# Mutations in a minibinder against a bacterial transcriptional repressor

Target repressor sequence: MHEKSSIIGRLGDKGYRLTPQRLMILAAIEGSADHISAEEIYAQVAAKYPHVNISTVYRTLELLKRLGMVFEIDLGEGRIRYHAESSGHHHHLVCQGCNRVVYIDEATLSSLRNILLRDYAFAAELRHVGIFGLCNDCRKKSGGKGNARR

Starting minibinder sequence: SELKKARDDRYFSEVSAFLAVVEREGSANANAVRVLRLLREDILANYRDHPDFARTIRRIDDLLAKYAN

The predicted pose of the binder on its target:
């Protein structure tokens, strides 16, 4: 399953134009260590190609998302981030205290898929699962620092 | 056709604008170098009949020679 062509090859095979704007947007996503917002992408692309509009960034992200080349990460409250499929895992944990994103691999959720099939007769395709909660640091701060509030 | 020619002309105009930015800045980070390589491959594969082909490839190759090694 690793014989898939590069993202660029797949775009070309589907007949999409490989404009500098699209390539810069994709490079910004792939060059981020973690995830990136549309506004951050715009800032990076506009520094090198000042005629780009923020609307072009959003339209390109929507295209890449439909093609499975980027995925949205919802940090809650309308804070949307994006990361490249080539970054690996599709599932994530979001800390509601500090907004840290923890990526988890497909194997971590394998038992869930098995339970859904066995007990609910549902052959789940777990893609882009986001789980909200508190990281251990924020949970400890809530417990420990709760004594200091008011 | 006229539609294809118009799309191709706009594509090359956009590429030229990008190359001009890199040429004026006098630097190219790893992402810009990657974009230059990808543009080169696409133009070689799909646009050999465009009147700006040879000039555009030469500009890309000059930038790659300067910043990729």
């Amino acid at each position: 399953m690793h014989e898939k062509s590069s993202i660029i090859g797949r775009l070309g095979d589907k007949g999409y134009r490989l404009t500098p704007q699209r390539l810069m947007i994709l490079a910004a996503i792939e060059g981020s260590a973690d995830h990136i917002s549309a506004e951050e992408i715009y800032a990076q692309v506009a520094a090198k190609y000042p005629h780009v509009n923020i609307s072009t960034v959003y339209r390109t992200l929507e295209l890449l998302k439909r093609l499975g080349m980027v995925f949205e990460i919802d940090l809650g409250e309308g804070r949307i981030r994006y990361h490249a499929e080539s970054s690996g895992h599709h599932h994530h944990l979001v800390c509601q205290g500090c907004n840290r994103v923890v990526y988890i691999d497909e194997a971590t959720l394998s038992s869930l898929r098995n339970i859904l099939l066995r007990d609910y007769a549902f052959a789940a395709e777990l893609r882009h699962v986001g789980i909200f909660g508190l990281c251990n640091d924020c949970r400890k701060k809530s417990g420990g620092k709760g004594n200091a509030r008011r | 056709s006229e539609l294809k020619k118009a799309r191709d002309d706009r594509y090359f105009s956009e590429v030229s604008a990008f190359l001009a930015v890199v040429e004026r800045e006098g630097s190219a980070n790893a992402n810009a170098v990657r974009v230059l390589r990808l543009l080169r491959e696409d133009i070689l594969a799909n646009y050999r009949d465009h009147p700006d082909f040879a000039r555009t490839i030469r500009r890309i190759d000059d930038l790659l020679a300067k910043y990729a090694n």

All structures and binding changes described here were computed predictions, not measurements.

## E25D+L39M

The predicted grip of E25D+L39M on the target loosened relative to the starting design, the first template. The mutations shortened an acid in binder helix 1 and made a hydrophobic side chain in helix 2 more flexible. Neither design could be placed reliably on the target, so no contact explained the loss.

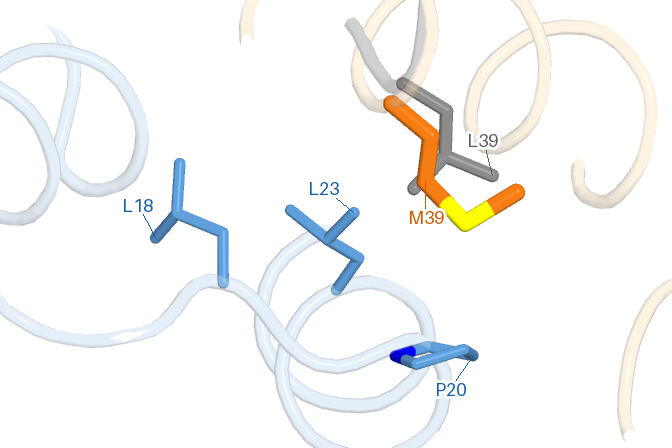
L39M near target L18, P20 and L23, with the old side chain gray, the new one orange and target residues blue. Throughout, dashed lines are the polar contacts of just the one model drawn; the text goes by what most predictions agree on, which may be fewer bonds.

## V21T+A54D

For V21T+A54D, the prediction was essentially unchanged binding. Threonine added a hydroxyl to helix 1 while keeping valine's branched shape, and aspartate added a charge to helix 3. The binding mode remained uncertain, and the template was kept.

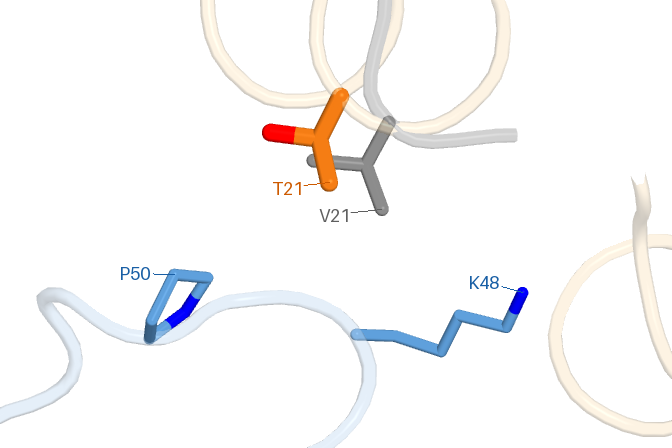
V21T beside target K48 and P50.

## E14Y+V35G

When the binder carried E14Y+V35G, its predicted affinity fell. An acid in helix 1 became aromatic, and helix 2 lost a side chain. Glycine may have destabilized that helix, but there was no dependable complex to interpret.

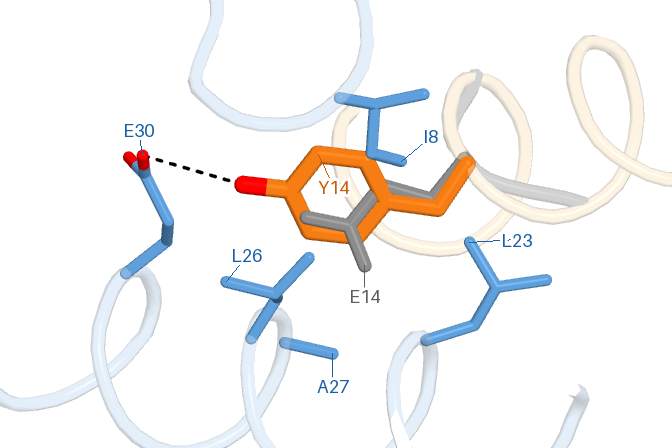
E14Y with target I8, L23, L26, A27 and E30, the old binder laid onto the new pose.

## E14D+V21L

The modelled grip of E14D+V21L slackened. Both helix 1 mutations preserved chemical character while altering reach, shortening an acid and enlarging a hydrophobic group. With the interface unresolved, neither could be singled out.

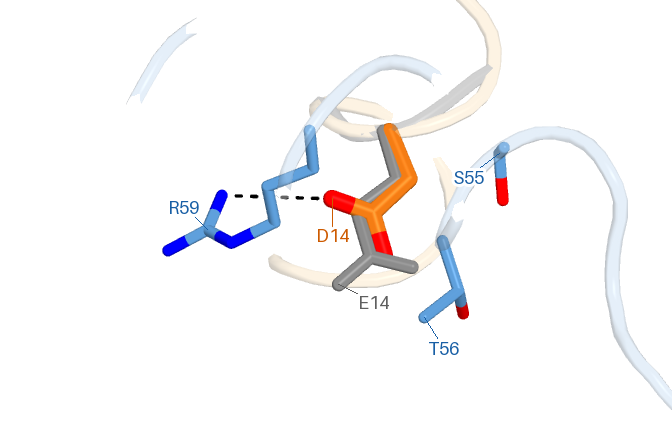
E14D with target S55, T56 and R59, the old binder laid onto the new pose.

## E14R+A17V

The prediction for E14R+A17V was reduced binding. This candidate reversed a charge in helix 1 and, about a turn away, replaced alanine with a residue less suited to helices. No trustworthy contacts showed which change mattered.

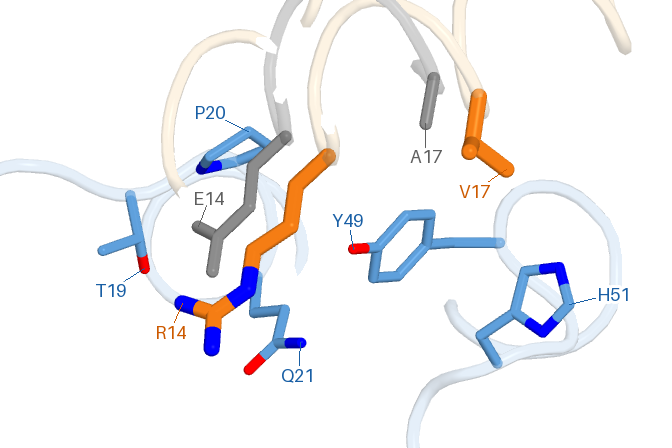
E14R+A17V near target T19, P20, Q21, Y49 and H51.

## E23D+R24E

With E23D+R24E in the binder, computed affinity dropped. One mutation shortened an acid and the other turned a base into an acid, making helix 1 more negative. Its position against the target was uncertain, leaving the drop unexplained.

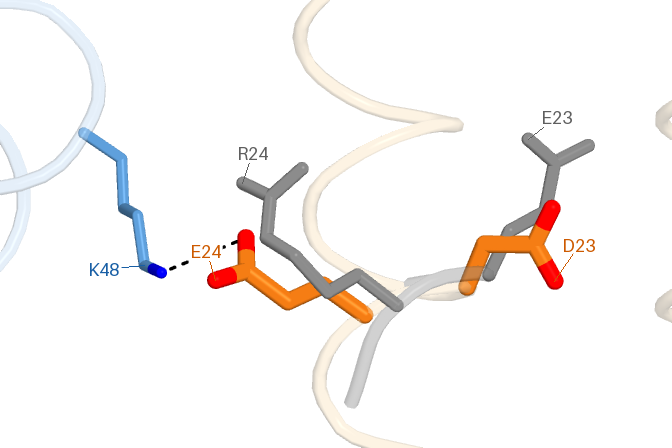
E23D+R24E with target K48, the old binder laid onto the new pose.

## F18Y+D42G

The predicted grip of F18Y+D42G neither tightened nor loosened appreciably. A ring in helix 1 gained a hydroxyl, and helix 2 lost a carboxylate. No convincing binding mode emerged, and neither mutation was retained.

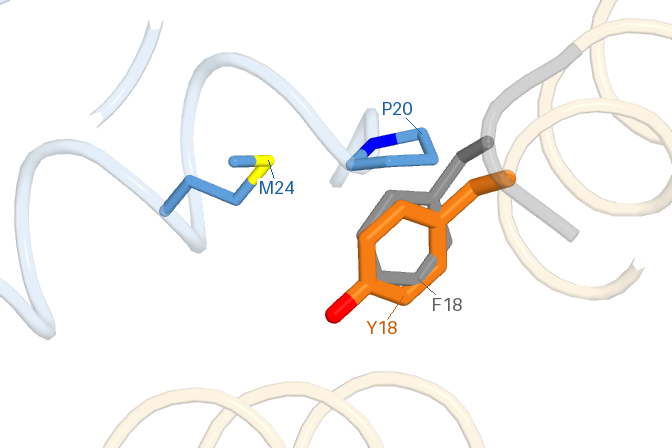
F18Y beside target P20 and M24.

## N31F+Y47D

N31F+Y47D was predicted to do little to binding. Unlike the template, however, this candidate had definable contacts. In helix 2, binder F31 rested on target M24, A27 and A28, a nonpolar patch chemically suited to a phenyl ring. In the binder's loop, D47 formed a salt bridge with target R17. These plausible contacts brought no clear net gain, and the template stayed.

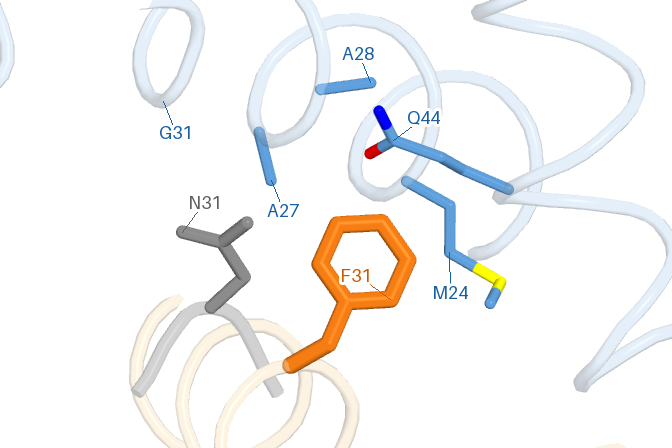
N31F among target M24, A27, A28, G31 and Q44.

## A17V+F18L

When the binder carried A17V+F18L, its expected affinity declined. Adjacent positions in helix 1 gained a branched side chain and lost an aromatic ring. The placement was too doubtful to tie the decline to either.

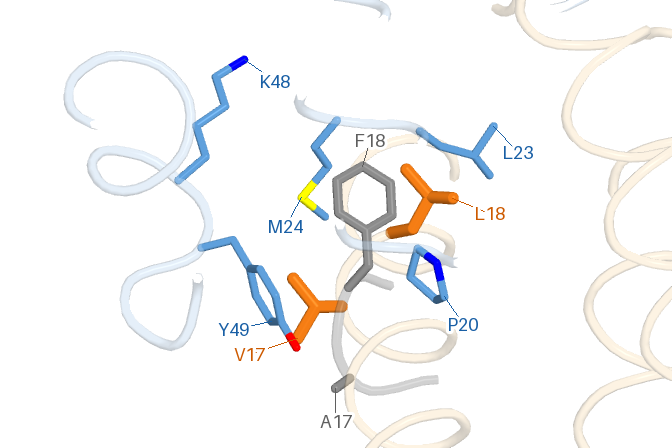
A17V+F18L near target P20, L23, M24, K48 and Y49.

## V15M+D42N

The computed hold of V15M+D42N on the target weakened. Methionine lengthened a hydrophobic side chain in helix 1, while asparagine removed a charge from helix 2 with little change in size. No reliable contacts accounted for the result.

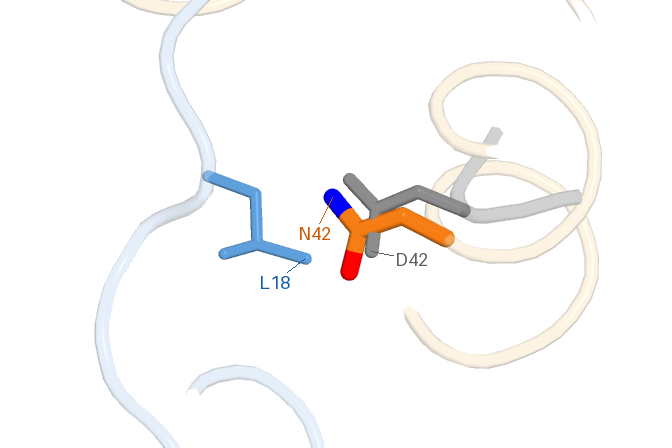
D42N beside target L18.

## L38I+Y47P

For L38I+Y47P, predicted binding was about the same. Isoleucine moved a branch closer to the backbone of helix 2, and proline replaced an aromatic loop residue with a more constrained one. The interface remained undefined, and the starting design was still the template.

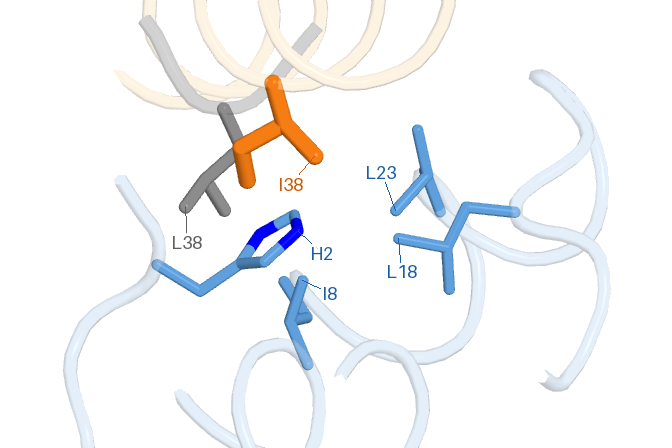
L38I among target H2, I8, L18 and L23.

## A17E+L38F

With A17E+L38F in the binder, predicted affinity rose sharply. Where the template had no settled placement, binder F38 in helix 2 now lay against target I8, L18 and L23, aliphatic residues that suited its broad nonpolar face. Binder E17 in helix 1 only grazed target Y49 and H51.

The contacts suggested that the ring helped seat the binder, although neither mutation was tested alone. Both were carried forward in the new template.

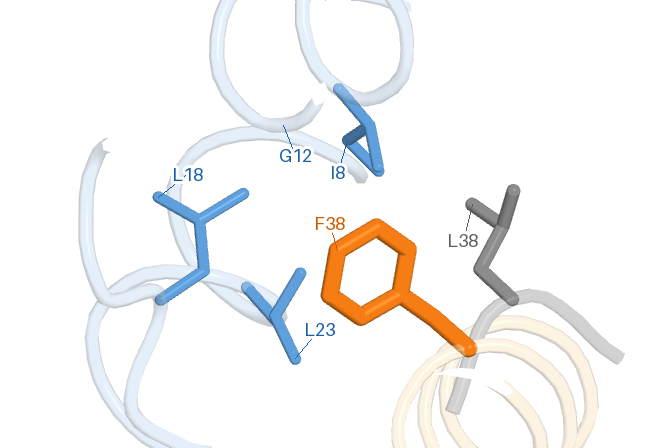
L38F among target I8, G12, L18 and L23.

## Y11F+Y47G

The modelled grip of Y11F+Y47G loosened greatly. In helix 1, binder F11 leaned on target R17 as tyrosine had. In the loop, binder Y47 had hydrogen-bonded to that arginine, whereas glycine made no lasting target contact. The lost bond or a more mobile loop may have been responsible, though the missing hydroxyl at position 11 could also have mattered. The template was kept.

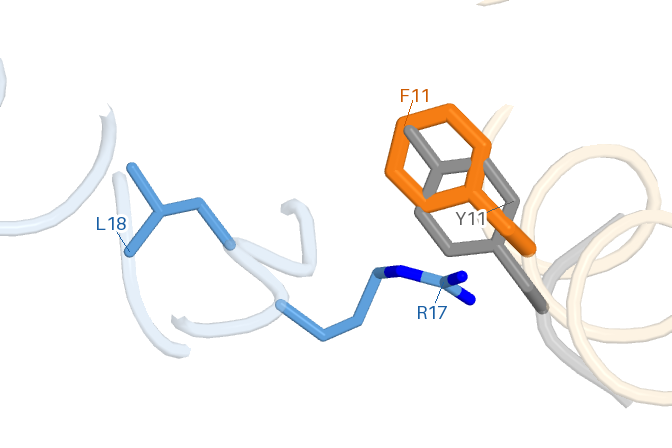
Y11F beside target R17 and L18.

## V35T+F38E

The prediction for V35T+F38E was much weaker binding. Binder T35 kept valine's contacts with target L23 and M24. Binder E38 still met target I8 and L23 but lost L18, which binder D42 now touched. Helix 2 thus presented a hydroxyl and a carboxylate to hydrophobic side chains, probably paying to strip water from them with little return. Neither mutation was retained.

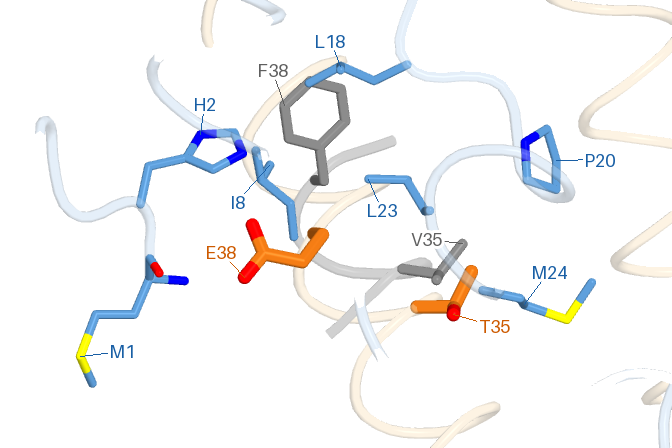
V35T+F38E near target I8, L18, P20, L23 and M24.

## V21S+R24K

When the binder carried V21S+R24K, its computed affinity fell steeply. In helix 1, binder V21 had packed against target Y49, while serine instead hydrogen-bonded to the backbone of target K48. Neither arginine nor lysine at binder position 24 engaged the target consistently. The new bond may have been a poor exchange for nonpolar packing, although an indirect effect of R24K remained possible. The template stood.

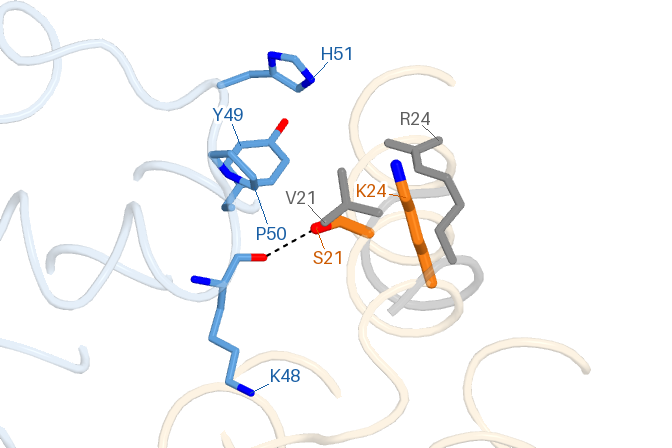
V21S+R24K near target K48, Y49, P50 and H51.

## N31F+F38L

The predicted grip of N31F+F38L tightened. Binder N31 had touched only target A27, whereas F31 spanned M24, A27, A28, Q44, V45 and K48. The ring plausibly suited both the nonpolar residues and the methylene groups of glutamine and lysine. Binder position 38, restored to leucine, kept target I8 and L23 and exchanged L18 for I7.

The pose also shifted. Binder Y11 moved from target R17 to P20, binder E14 gained target P20 and Q21, and binder F18 lost target P20 and Y49. Since N31F had brought no clear gain alongside Y47D, its value possibly depended on the surrounding sequence. This candidate became the template, with E17 retained.

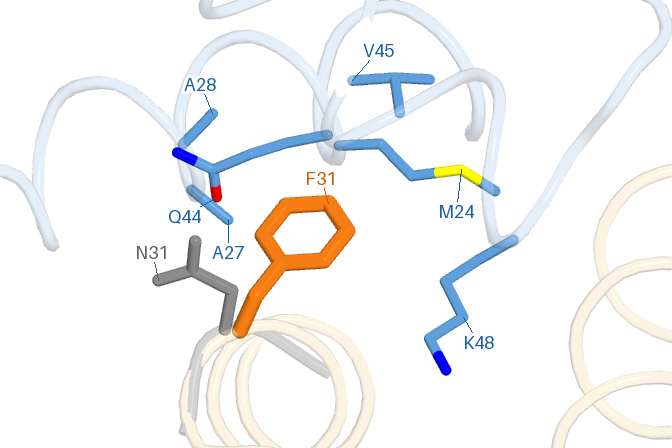
N31F among target M24, A27, A28, Q44, V45 and K48, the old binder laid onto the new pose.

## A32E+E41W

For A32E+E41W, predicted binding was greatly reduced. In helix 2, binder A32 had only brushed target K48, and glutamate formed a salt bridge with it. Binder E41, however, had hydrogen-bonded to target S6 and packed against I8, while tryptophan found no stable partner.

Elsewhere, binder Y47 gained a hydrogen bond to target R17, but binder R7 approached that same positive charge. Binder E14 lost its packing on target Q21, binder R34 its bond to the target A27 backbone, and binder L38 its contact with target I7. Together these costs apparently outweighed the new polar pairs, and the template stayed.

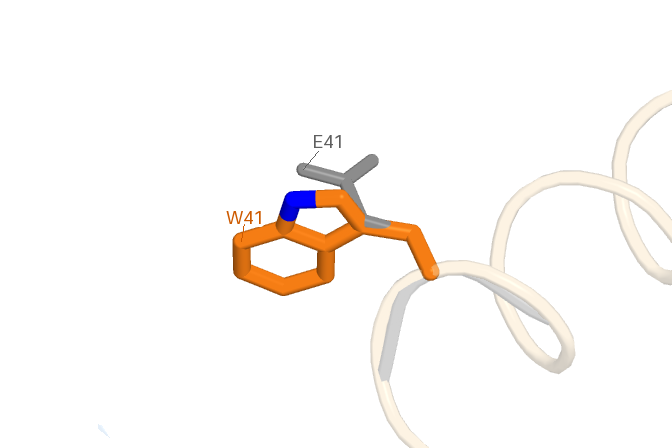
E41W, the old binder laid onto the new pose, with no target residue close enough to draw.

## R34L+L38F

With R34L+L38F in the binder, expected affinity dropped sharply. In the template's helix 2, R34 had hydrogen-bonded to the backbone of target A27 and rested on G31, while binder L38 met target I7, I8 and L23. The candidate could not be placed reliably and was set aside.

A leucine side chain could not supply arginine's hydrogen bond. Phenylalanine at 38 had featured in an earlier gain, so any harm from it would presumably have depended on context, such as the shifted pose.

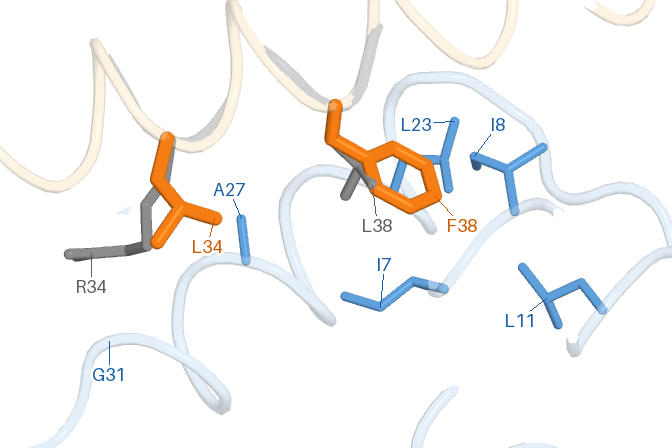
R34L+L38F near target I7, I8, L11, L23, A27 and G31, the variant laid onto the earlier design's pose.

## E25W+R34K

The modelled grip of E25W+R34K loosened markedly. Tryptophan removed the helix 1 charge that had paired binder E25 with target K48. Lysine kept the charge at binder position 34 but lacked arginine's reach, perhaps needed for the bond to target A27. With no dependable pose for the candidate, both explanations remained tentative, and the template was kept.

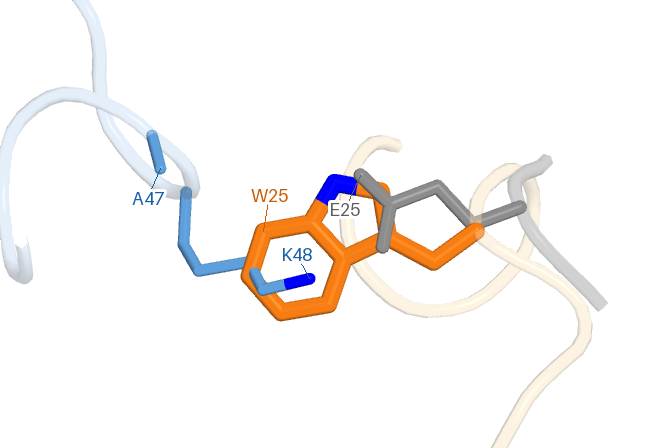
E25W near target A47 and K48, the variant laid onto the earlier design's pose.

## A17E+N31F and the target's preferences

The best design came from the N31F+F38L candidate and was predicted to bind far better than the start. Because position 38 had reverted, its net mutations were A17E+N31F.

Final sequence: SELKKARDDRYFSEVSEFLAVVEREGSANAFAVRVLRLLREDILANYRDHPDFARTIRRIDDLLAKYAN

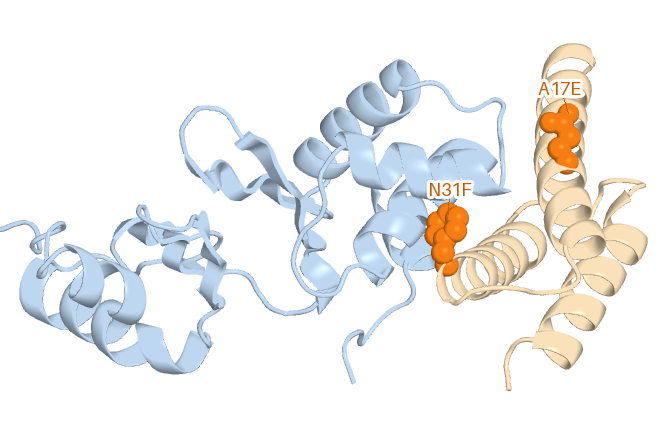
The final complex, with the target pale blue, the binder pale orange and the side chains that differ from the start as orange spheres.

The predictions favored a hydrophobic face on binder helix 2. In the confidently modelled final interface, aromatic F31 covered the patch around target M24, A27, A28 and V45, binder V35 met target M24, and binder L38 met target I7, I8 and L23. Binder Y11, V15 and L39 gathered on target P20, while binder F18 and V21 lay against target K48.

Polar partners completed the favored arrangement. Binder acids E14, E17 and E41 hydrogen-bonded to target Q21, H51 and S6, respectively, with E14 and E17 also resting on target Y49. Binder E25 paired with target K48, and binder R34 reached the backbone of target A27.

The predictions disfavored candidates with polar groups at binder positions 35 and 38, serine at 21, glycine at 47, tryptophan at 25 or 41, or a replacement for R34, although each was tested only in a pair. A new salt bridge or hydrogen bond did not rescue candidates that also gave up established packing.